# Fitting a minibinder to a tetratricopeptide repeat protein

The surface this binder covers lies mostly along one helix of a tetratricopeptide repeat protein from *Amycolatopsis acidiphila*. Small alanines and a leucine form a nonpolar strip, bordered by serines, arginines and histidines.

Target sequence: MLLSTLHKPDTYNAARADISLASARRHAGDHTTAEELAIRALAVMVRLDSRHQQAHAHDVLVAIYEESGDNDLAERHRASASALRSTSPEAIGSRSEQRPDGGT

Starting binder, 72 residues: LNREIIKTIIETLRIKRENPGINPDEEDIRFAKQMASDILEAAKREGIKVPEVPKDDVEGLEKALEEVLAAL

Modelled complex:
């Protein structure tokens, strides 16, 4: 169970470090470990609402899956990274469109 | 001090040291070096003896982090 722990300073740094290691592990050819690290870090960055690092984690997964021959998974993550970047400045700074009352 | 972060950074720096001609994302390596430096400073504040290591000394950072990890 993931709790909302945005006040724990190491949570962001742990996930950010996992992305860095995943990138290095992919380059060294250890795709299994790289995938696990990137997926775990992605989940954390989603909960932290760090769209920049979500997109970066997706990019690492794209490279992993392309090199592993899992092109359907690579395309899924490529689309996710593209969507995050397309909406990043507005989506991060303005969430009023999510109001349940349907305000325009 | 977080053992998992220290282990992760050690491993990242080790891969970079062992593969100087390959370039993981420069942002990722720069983050690893900066985090290593910050961890060593935090370890000093907690009374752990750590060597002085330049931020660009990948091998030195790796070794110093291993000493911190062993002291935890």
């Amino acid at each position: 169970m993931l709790l909302s722990t945005l006040h724990k300073p190491d949570t962001y740094n742990a996930a950010r470090a996992d992305i860095s290691l995943a990138s290095a592990r992919r380059h060294a050819g250890d795709h299994t470990t790289a995938e696990e690290l990137a997926i775990r870090a992605l989940a954390v960055m989603v909960r932290l609402d760090s769209r920049h690092q979500q997109a970066h984690a997706h990019d690492v997964l794209v490279a992993i899956y392309e090199e592993s021959g899992d092109n359907d998974l690579a395309e899924r993550h490529r689309a996710s990274a593209s969507a995050l970047r397309s909406t990043s400045p507005e989506a991060i700074g303005s969430r009023s469109e999510q109001r349940p009352d349907g305000g325009t | 001090l977080n053992r998992e972060i220290i282990k992760t950074i050690i491993e990242t720096l080790r891969i970079k040291r062992e593969n100087p001609g390959i370039n993981p994302d420069e942002e990722d390596i720069r983050f690893a070096k900066q985090m290593a430096s910050d961890i060593l400073e935090a370890a000093k504040r907690e009374g752990i003896k750590v060597p002085e290591v330049p931020k660009d000394d990948v091998e030195g950072l790796e070794k110093a982090l291993e000493e911190v990890l062993a002291a935890l």

The binder's first helix lays Ile5, Thr8, Ile9, Thr12 and Ile15 along the target's Ala14, Ala17, Leu21 and Ala24. From its second helix, Asp28 reaches the target's Arg16, Ser20, Ser23 and His56.

All structures and binding outcomes here are computed predictions, untested by experiment. Each trial makes one or more swaps in the baseline, the best binder so far.

## 1. Thr8→Met

What does a long, flexible methionine do in place of Thr8? By the model, it makes the design far less likely to bind. Met8 keeps threonine's contacts with the target's Ala17 and Leu21 and adds Ala14 and Asp18, while binder Glu11 stops resting against target Arg25. The added bulk may disturb how the helices sit together.

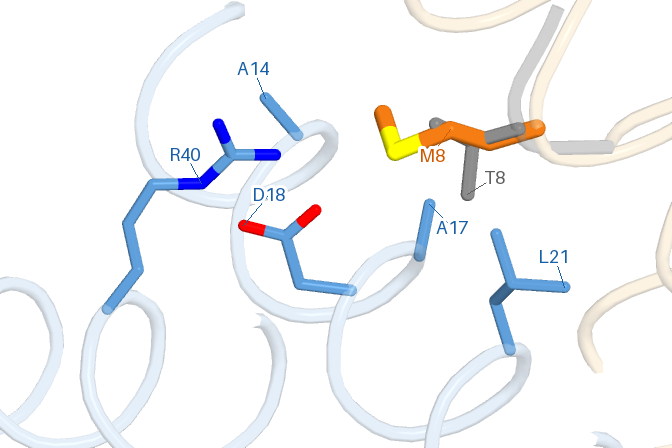
Thr8→Met, with the old side chain gray, the new one orange, and target Ala14, Ala17, Asp18 and Leu21 blue. Here and below, any dashes link polar atoms that lie close in one sampled model; a bond that most other predictions lack is treated as absent in the text.

## 2. Thr8→Trp + Glu11→Tyr + Thr12→Leu

How does the first helix fare with three larger side chains? Binding becomes far less likely in the prediction. The original residues all touch target Leu21, and Glu11 forms a salt bridge with target Arg25. The variant cannot be placed reliably, so its contacts are unknown and no single swap can be blamed.

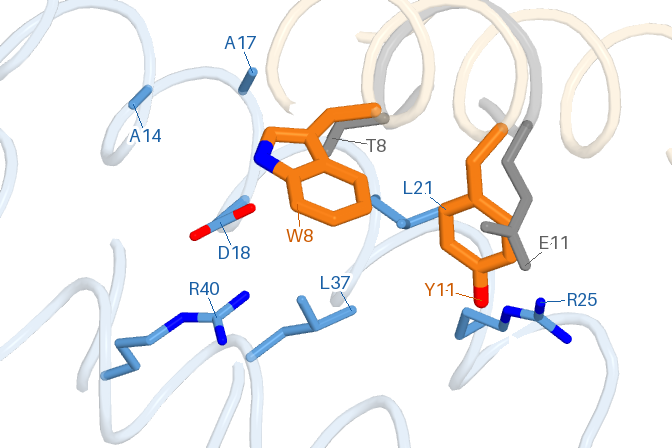
Thr8→Trp + Glu11→Tyr, laid onto the earlier pose near target Ala17, Leu21 and Arg25.

## 3. Ile15→Leu

Does it matter where the side chain at position 15 branches? The model finds the leucine version about as likely to bind. Both isomers lie against target Ala24 and Arg25. Elsewhere, binder Asn19 gains contacts while Ile9 and Glu11 lose some packing. The baseline keeps isoleucine.

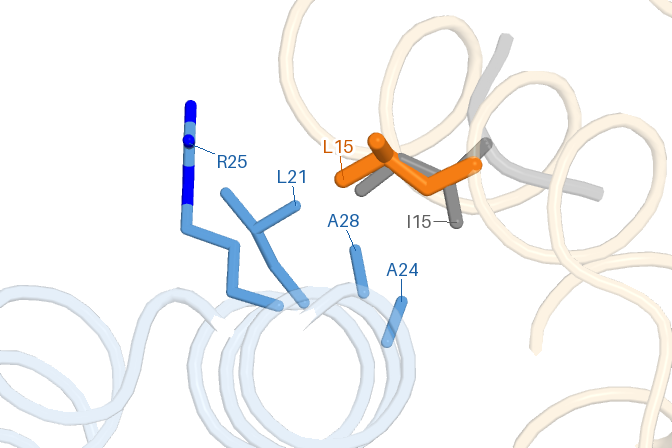
Ile15→Leu beside target Leu21, Ala24, Arg25 and Ala28.

## 4. Thr8→Phe

What about an aromatic ring at position 8, with nothing else changed? This design is far less likely to bind, by the model. Threonine fits against target Ala17 and Leu21, whereas phenylalanine yields no dependable arrangement of the complex. Taken with methionine, this suggests that room here is limited.

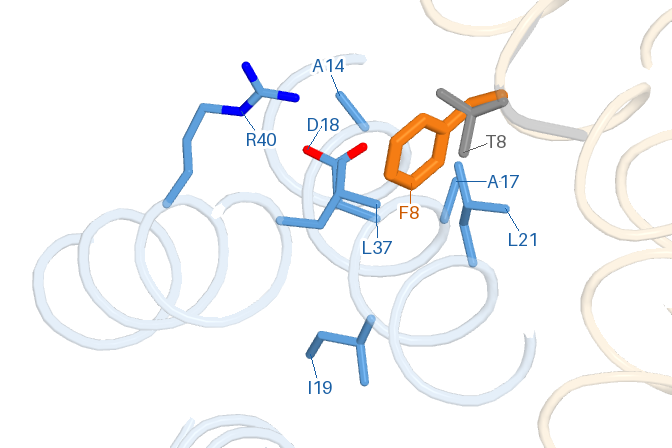
Thr8→Phe, overlaid on the earlier pose with target Ala14, Ala17, Asp18 and Leu21.

## 5. Thr12→Val

What follows when Thr12 trades its hydroxyl for a methyl group? The model rates the design more likely to bind, and it becomes the baseline. Valine touches target Ser20 and Leu21 just as threonine does, and probably suits the leucine better by being nonpolar at a similar size. Binder Glu27 also gains a hydrogen bond to target His52, although Ile9 eases off target Ala17 and the backbone of binder Asp28 loses its bond to Ser20.

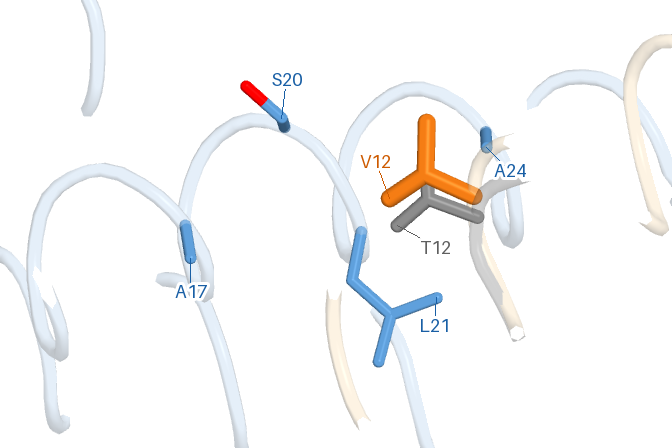
Thr12→Val among target Ala17, Ser20, Leu21 and Ala24.

## 6. Asp28→Met

How does methionine compare with the charged Asp28? It leaves the design far less likely to bind, according to the model. Aspartate makes a salt bridge with target Arg16 and hydrogen bonds to Ser20, Ser23 and His56. Methionine merely leans on the serines and Ala24, and binder Glu27 loses its bond to target His52. Losing this polar network is the likely cost.

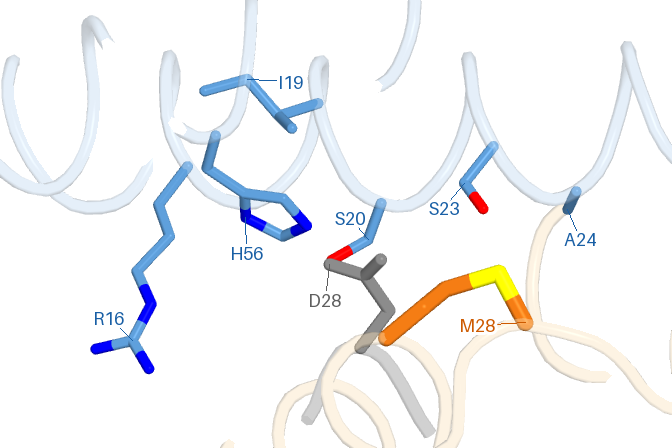
Asp28→Met facing target Arg16, Ser20, Ser23, Ala24 and His56.

## 7. Ile15→Arg

What happens with a long, positive side chain at position 15? The predicted chance of binding falls steeply. Arginine gives up isoleucine's place on target Ala24 and Arg25 and hydrogen-bonds to the backbone of His27 and Ala28, with the binder in a different pose. The new bonds apparently cannot replace the nonpolar fit.

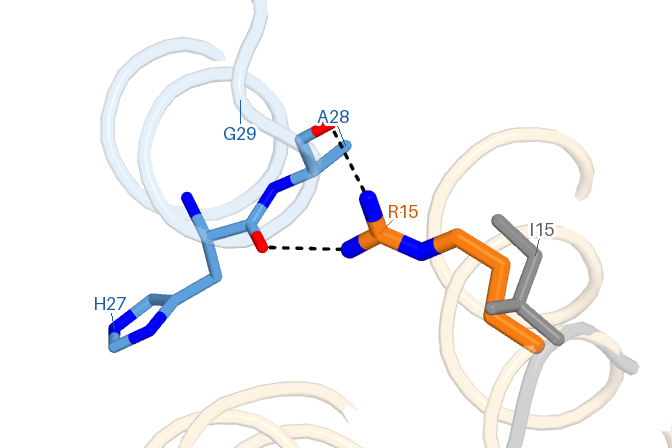
Ile15→Arg near target His27, Ala28 and Gly29, with the old binder laid onto the new pose.

## 8. Ile15→Gln

And if position 15 is polar but uncharged? With glutamine, the model finds binding far less likely than for the baseline. Gln15 still meets target Ala24 but loses Arg25, and binder Asp28 no longer presses against target His56. Since only leucine substitutes without cost, this site seems to need a hydrophobic side chain.

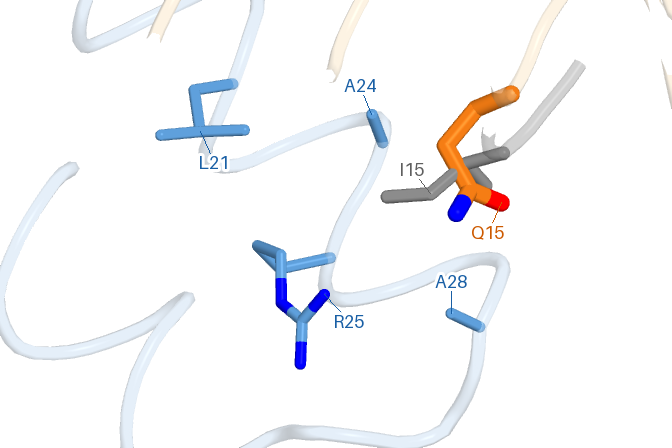
Ile15→Gln alongside target Leu21, Ala24, Arg25 and Ala28.

## 9. Glu27→Met

What comes of replacing the acidic Glu27 with methionine? The modelled likelihood of binding hardly moves, so the baseline stays. A salt bridge to target Arg16 and a hydrogen bond to His52 give way to contact with His56. Either that contact compensates, or those polar bonds contribute little.

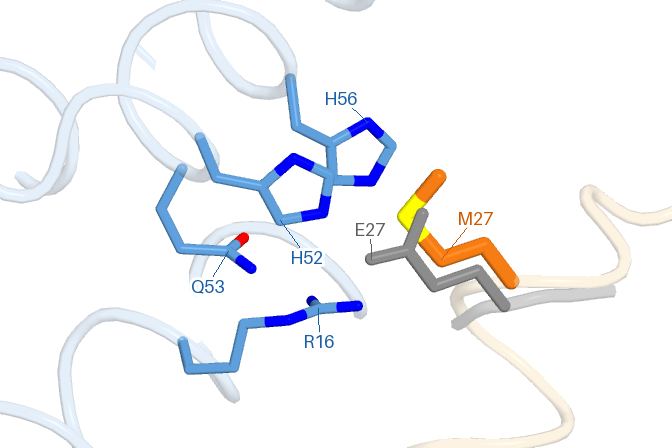
Glu27→Met with target Arg16, His52, Gln53 and His56.

## 10. Ile5→Met + Ile9→Lys + Glu27→Arg

How do a methionine and two positive residues affect the design? Together they make it far less likely to bind, by the model, and no trustworthy pose emerges. In the baseline, Ile5 sits on target Asn13 and Ala14, Ile9 grazes Ala17, and Glu27 pairs with Arg16. Repulsion between binder Arg27 and target Arg16 is plausible, but the swaps cannot be separated.

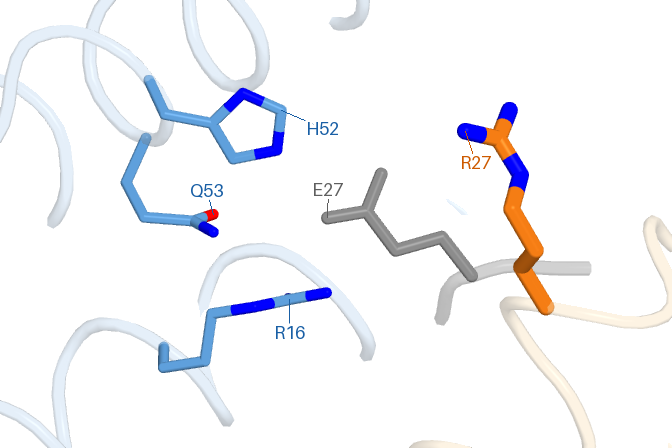
Glu27→Arg, superimposed on the earlier pose near target Arg16, His52 and Gln53.

## 11. Ile9→Val

Does trimming one carbon from Ile9 register? It does: the model judges the design less likely to bind. Isoleucine only brushes target Ala17, and valine has no lasting contact at all. Even that marginal reach may help seat the helix.

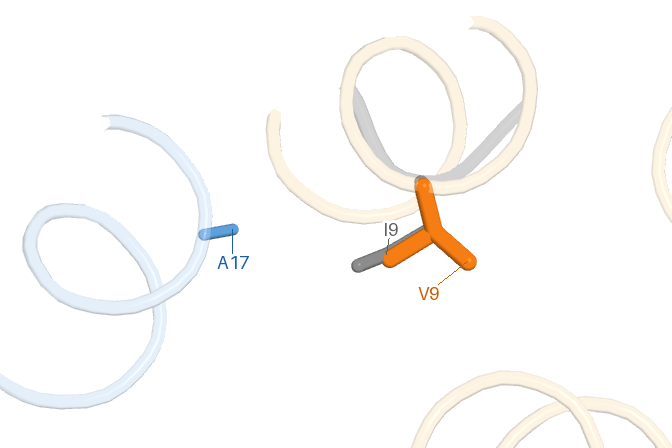
Ile9→Val opposite target Ala17.

## 12. Asp28→Asn

What if position 28 keeps its shape but loses its charge? Binding is predicted to be less likely, though the drop is smaller than with methionine. Asparagine hydrogen-bonds to target Arg16, Ser20 and His56, but lacks the salt bridge and the bond to Ser23. Both polarity and negative charge appear to count.

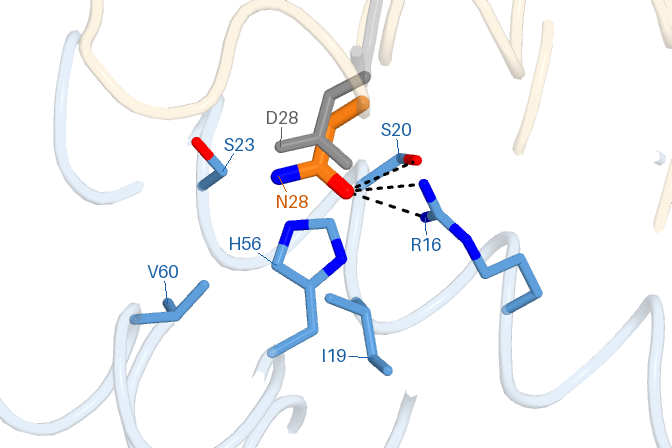
Asp28→Asn amid target Arg16, Ser20, Ser23 and His56.

## 13. Asp38→Asn

How does the same swap play out further along the second helix? By the model, the design is about as likely to bind as before. Neither residue holds a steady contact with the target, which may be why the charge matters so little. Asp38 stays.

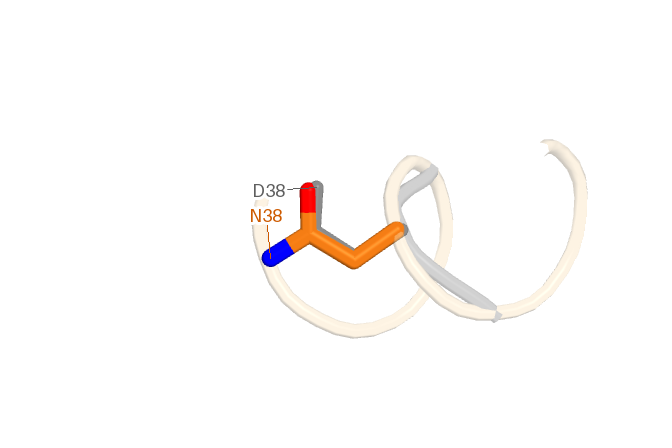
Asp38→Asn, with no target residue close enough to draw.

## 14. Leu1→Pro + Asn23→Asp + Ile29→Phe

What do two loop swaps and a ring on the second helix bring? The result is more likely to bind, by the model, and all three enter the baseline. None of the new residues touches the target consistently, and of the old ones only Asn23 skims target His27.

The pose shifts, however: binder Asn2 now hydrogen-bonds to the backbone of target Thr5 and Leu6, while binder Glu27 loses its bond to target His52. The benefit may be indirect and cannot be assigned to one swap.

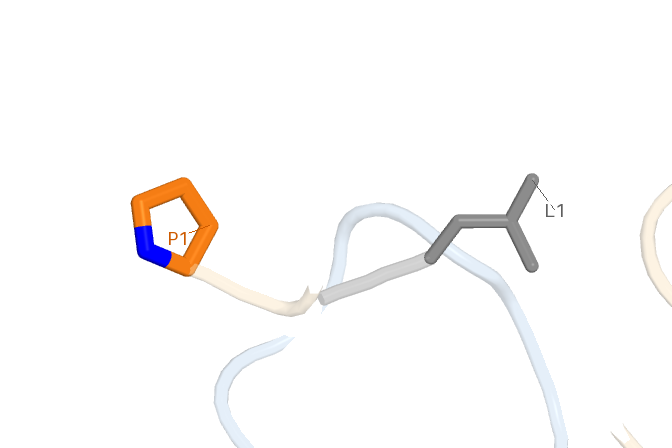
Leu1→Pro, with the old binder laid onto the new pose and no target residue near enough to show.

## 15. Lys16→Met

Where does exchanging Lys16 for an uncharged methionine lead? To a design the model considers more likely to bind, which becomes the baseline. Lysine touches target Ala24, whereas methionine has no stable target contact, so its own contacts do not explain the gain.

Elsewhere, binder Ile9 settles onto target Ala17, binder Glu26 hydrogen-bonds to target His27, and Asp28 bonds to target Ser20 through its backbone instead of its side chain. The binder's Asn2 and Asp38 lose contacts near the target's N-terminus.

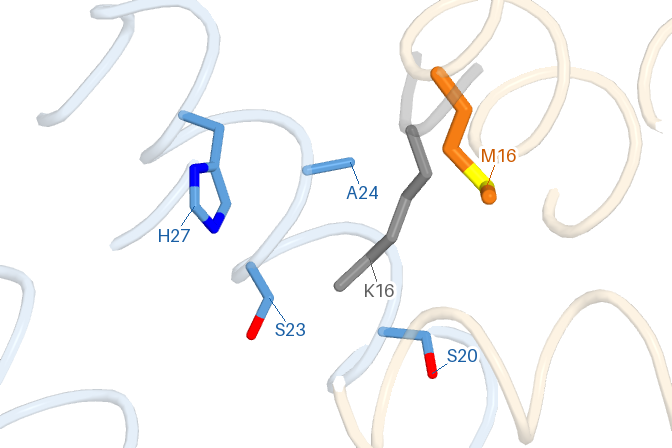
Lys16→Met near target Ser20, Ser23, Ala24 and His27.

## 16. Glu27→Ser

What is the effect of a small serine at position 27? Predicted binding is about equally likely, and the baseline is unchanged. In this pose, both glutamate and serine make only glancing contact with target Arg16 and His56, consistent with a peripheral role.

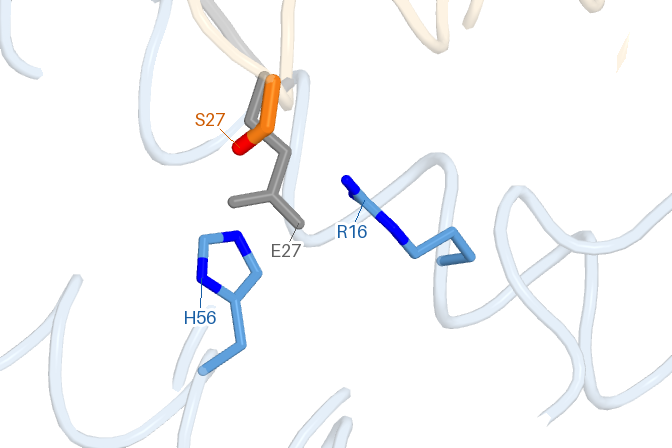
Glu27→Ser beside target Arg16 and His56.

## The resulting design

The best design comes from trial 15 and carries Leu1→Pro + Thr12→Val + Lys16→Met + Asn23→Asp + Ile29→Phe. By the model, it is far more likely to bind than the starting binder, and its interface is confidently predicted.

Final sequence: PNREIIKTIIEVLRIMRENPGIDPDEEDFRFAKQMASDILEAAKREGIKVPEVPKDDVEGLEKALEEVLAAL

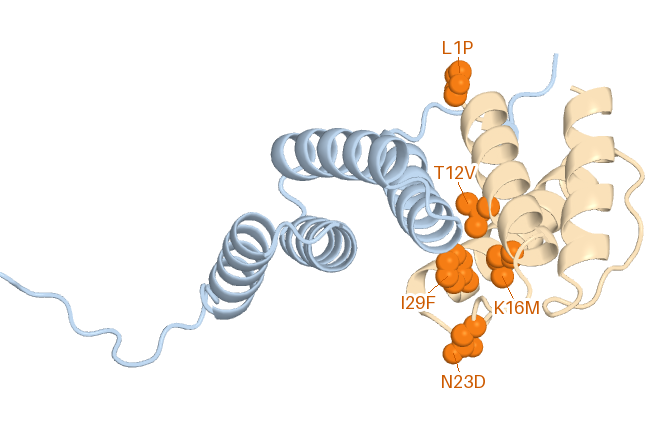
The final complex, with the target pale blue, the binder pale orange, and side chains that differ from the start as orange spheres.

## What this target wants

Along the target's nonpolar strip, the predictions favor a close fit of modest side chains: threonine at binder position 8 against Ala17 and Leu21, isoleucine at 9 reaching Ala17, valine at 12 beside Leu21, and isoleucine or leucine at 15 against Ala24 and Arg25. At the target's polar cluster of Arg16, Ser20, Ser23 and His56, they favor aspartate at binder position 28.

Around this core, the final model pairs binder Glu11 with target Arg25, and rests binder Phe29 near target His27 and Phe31 on target Arg16 and Ala17, though none of these is tested alone. Methionine is preferred to lysine at binder position 16, while 27 and 38 tolerate the single swaps tried.

The predictions argue against bulk at binder position 8, a shorter side chain at 9, polar or charged residues at 15, and removing the negative charge at 28.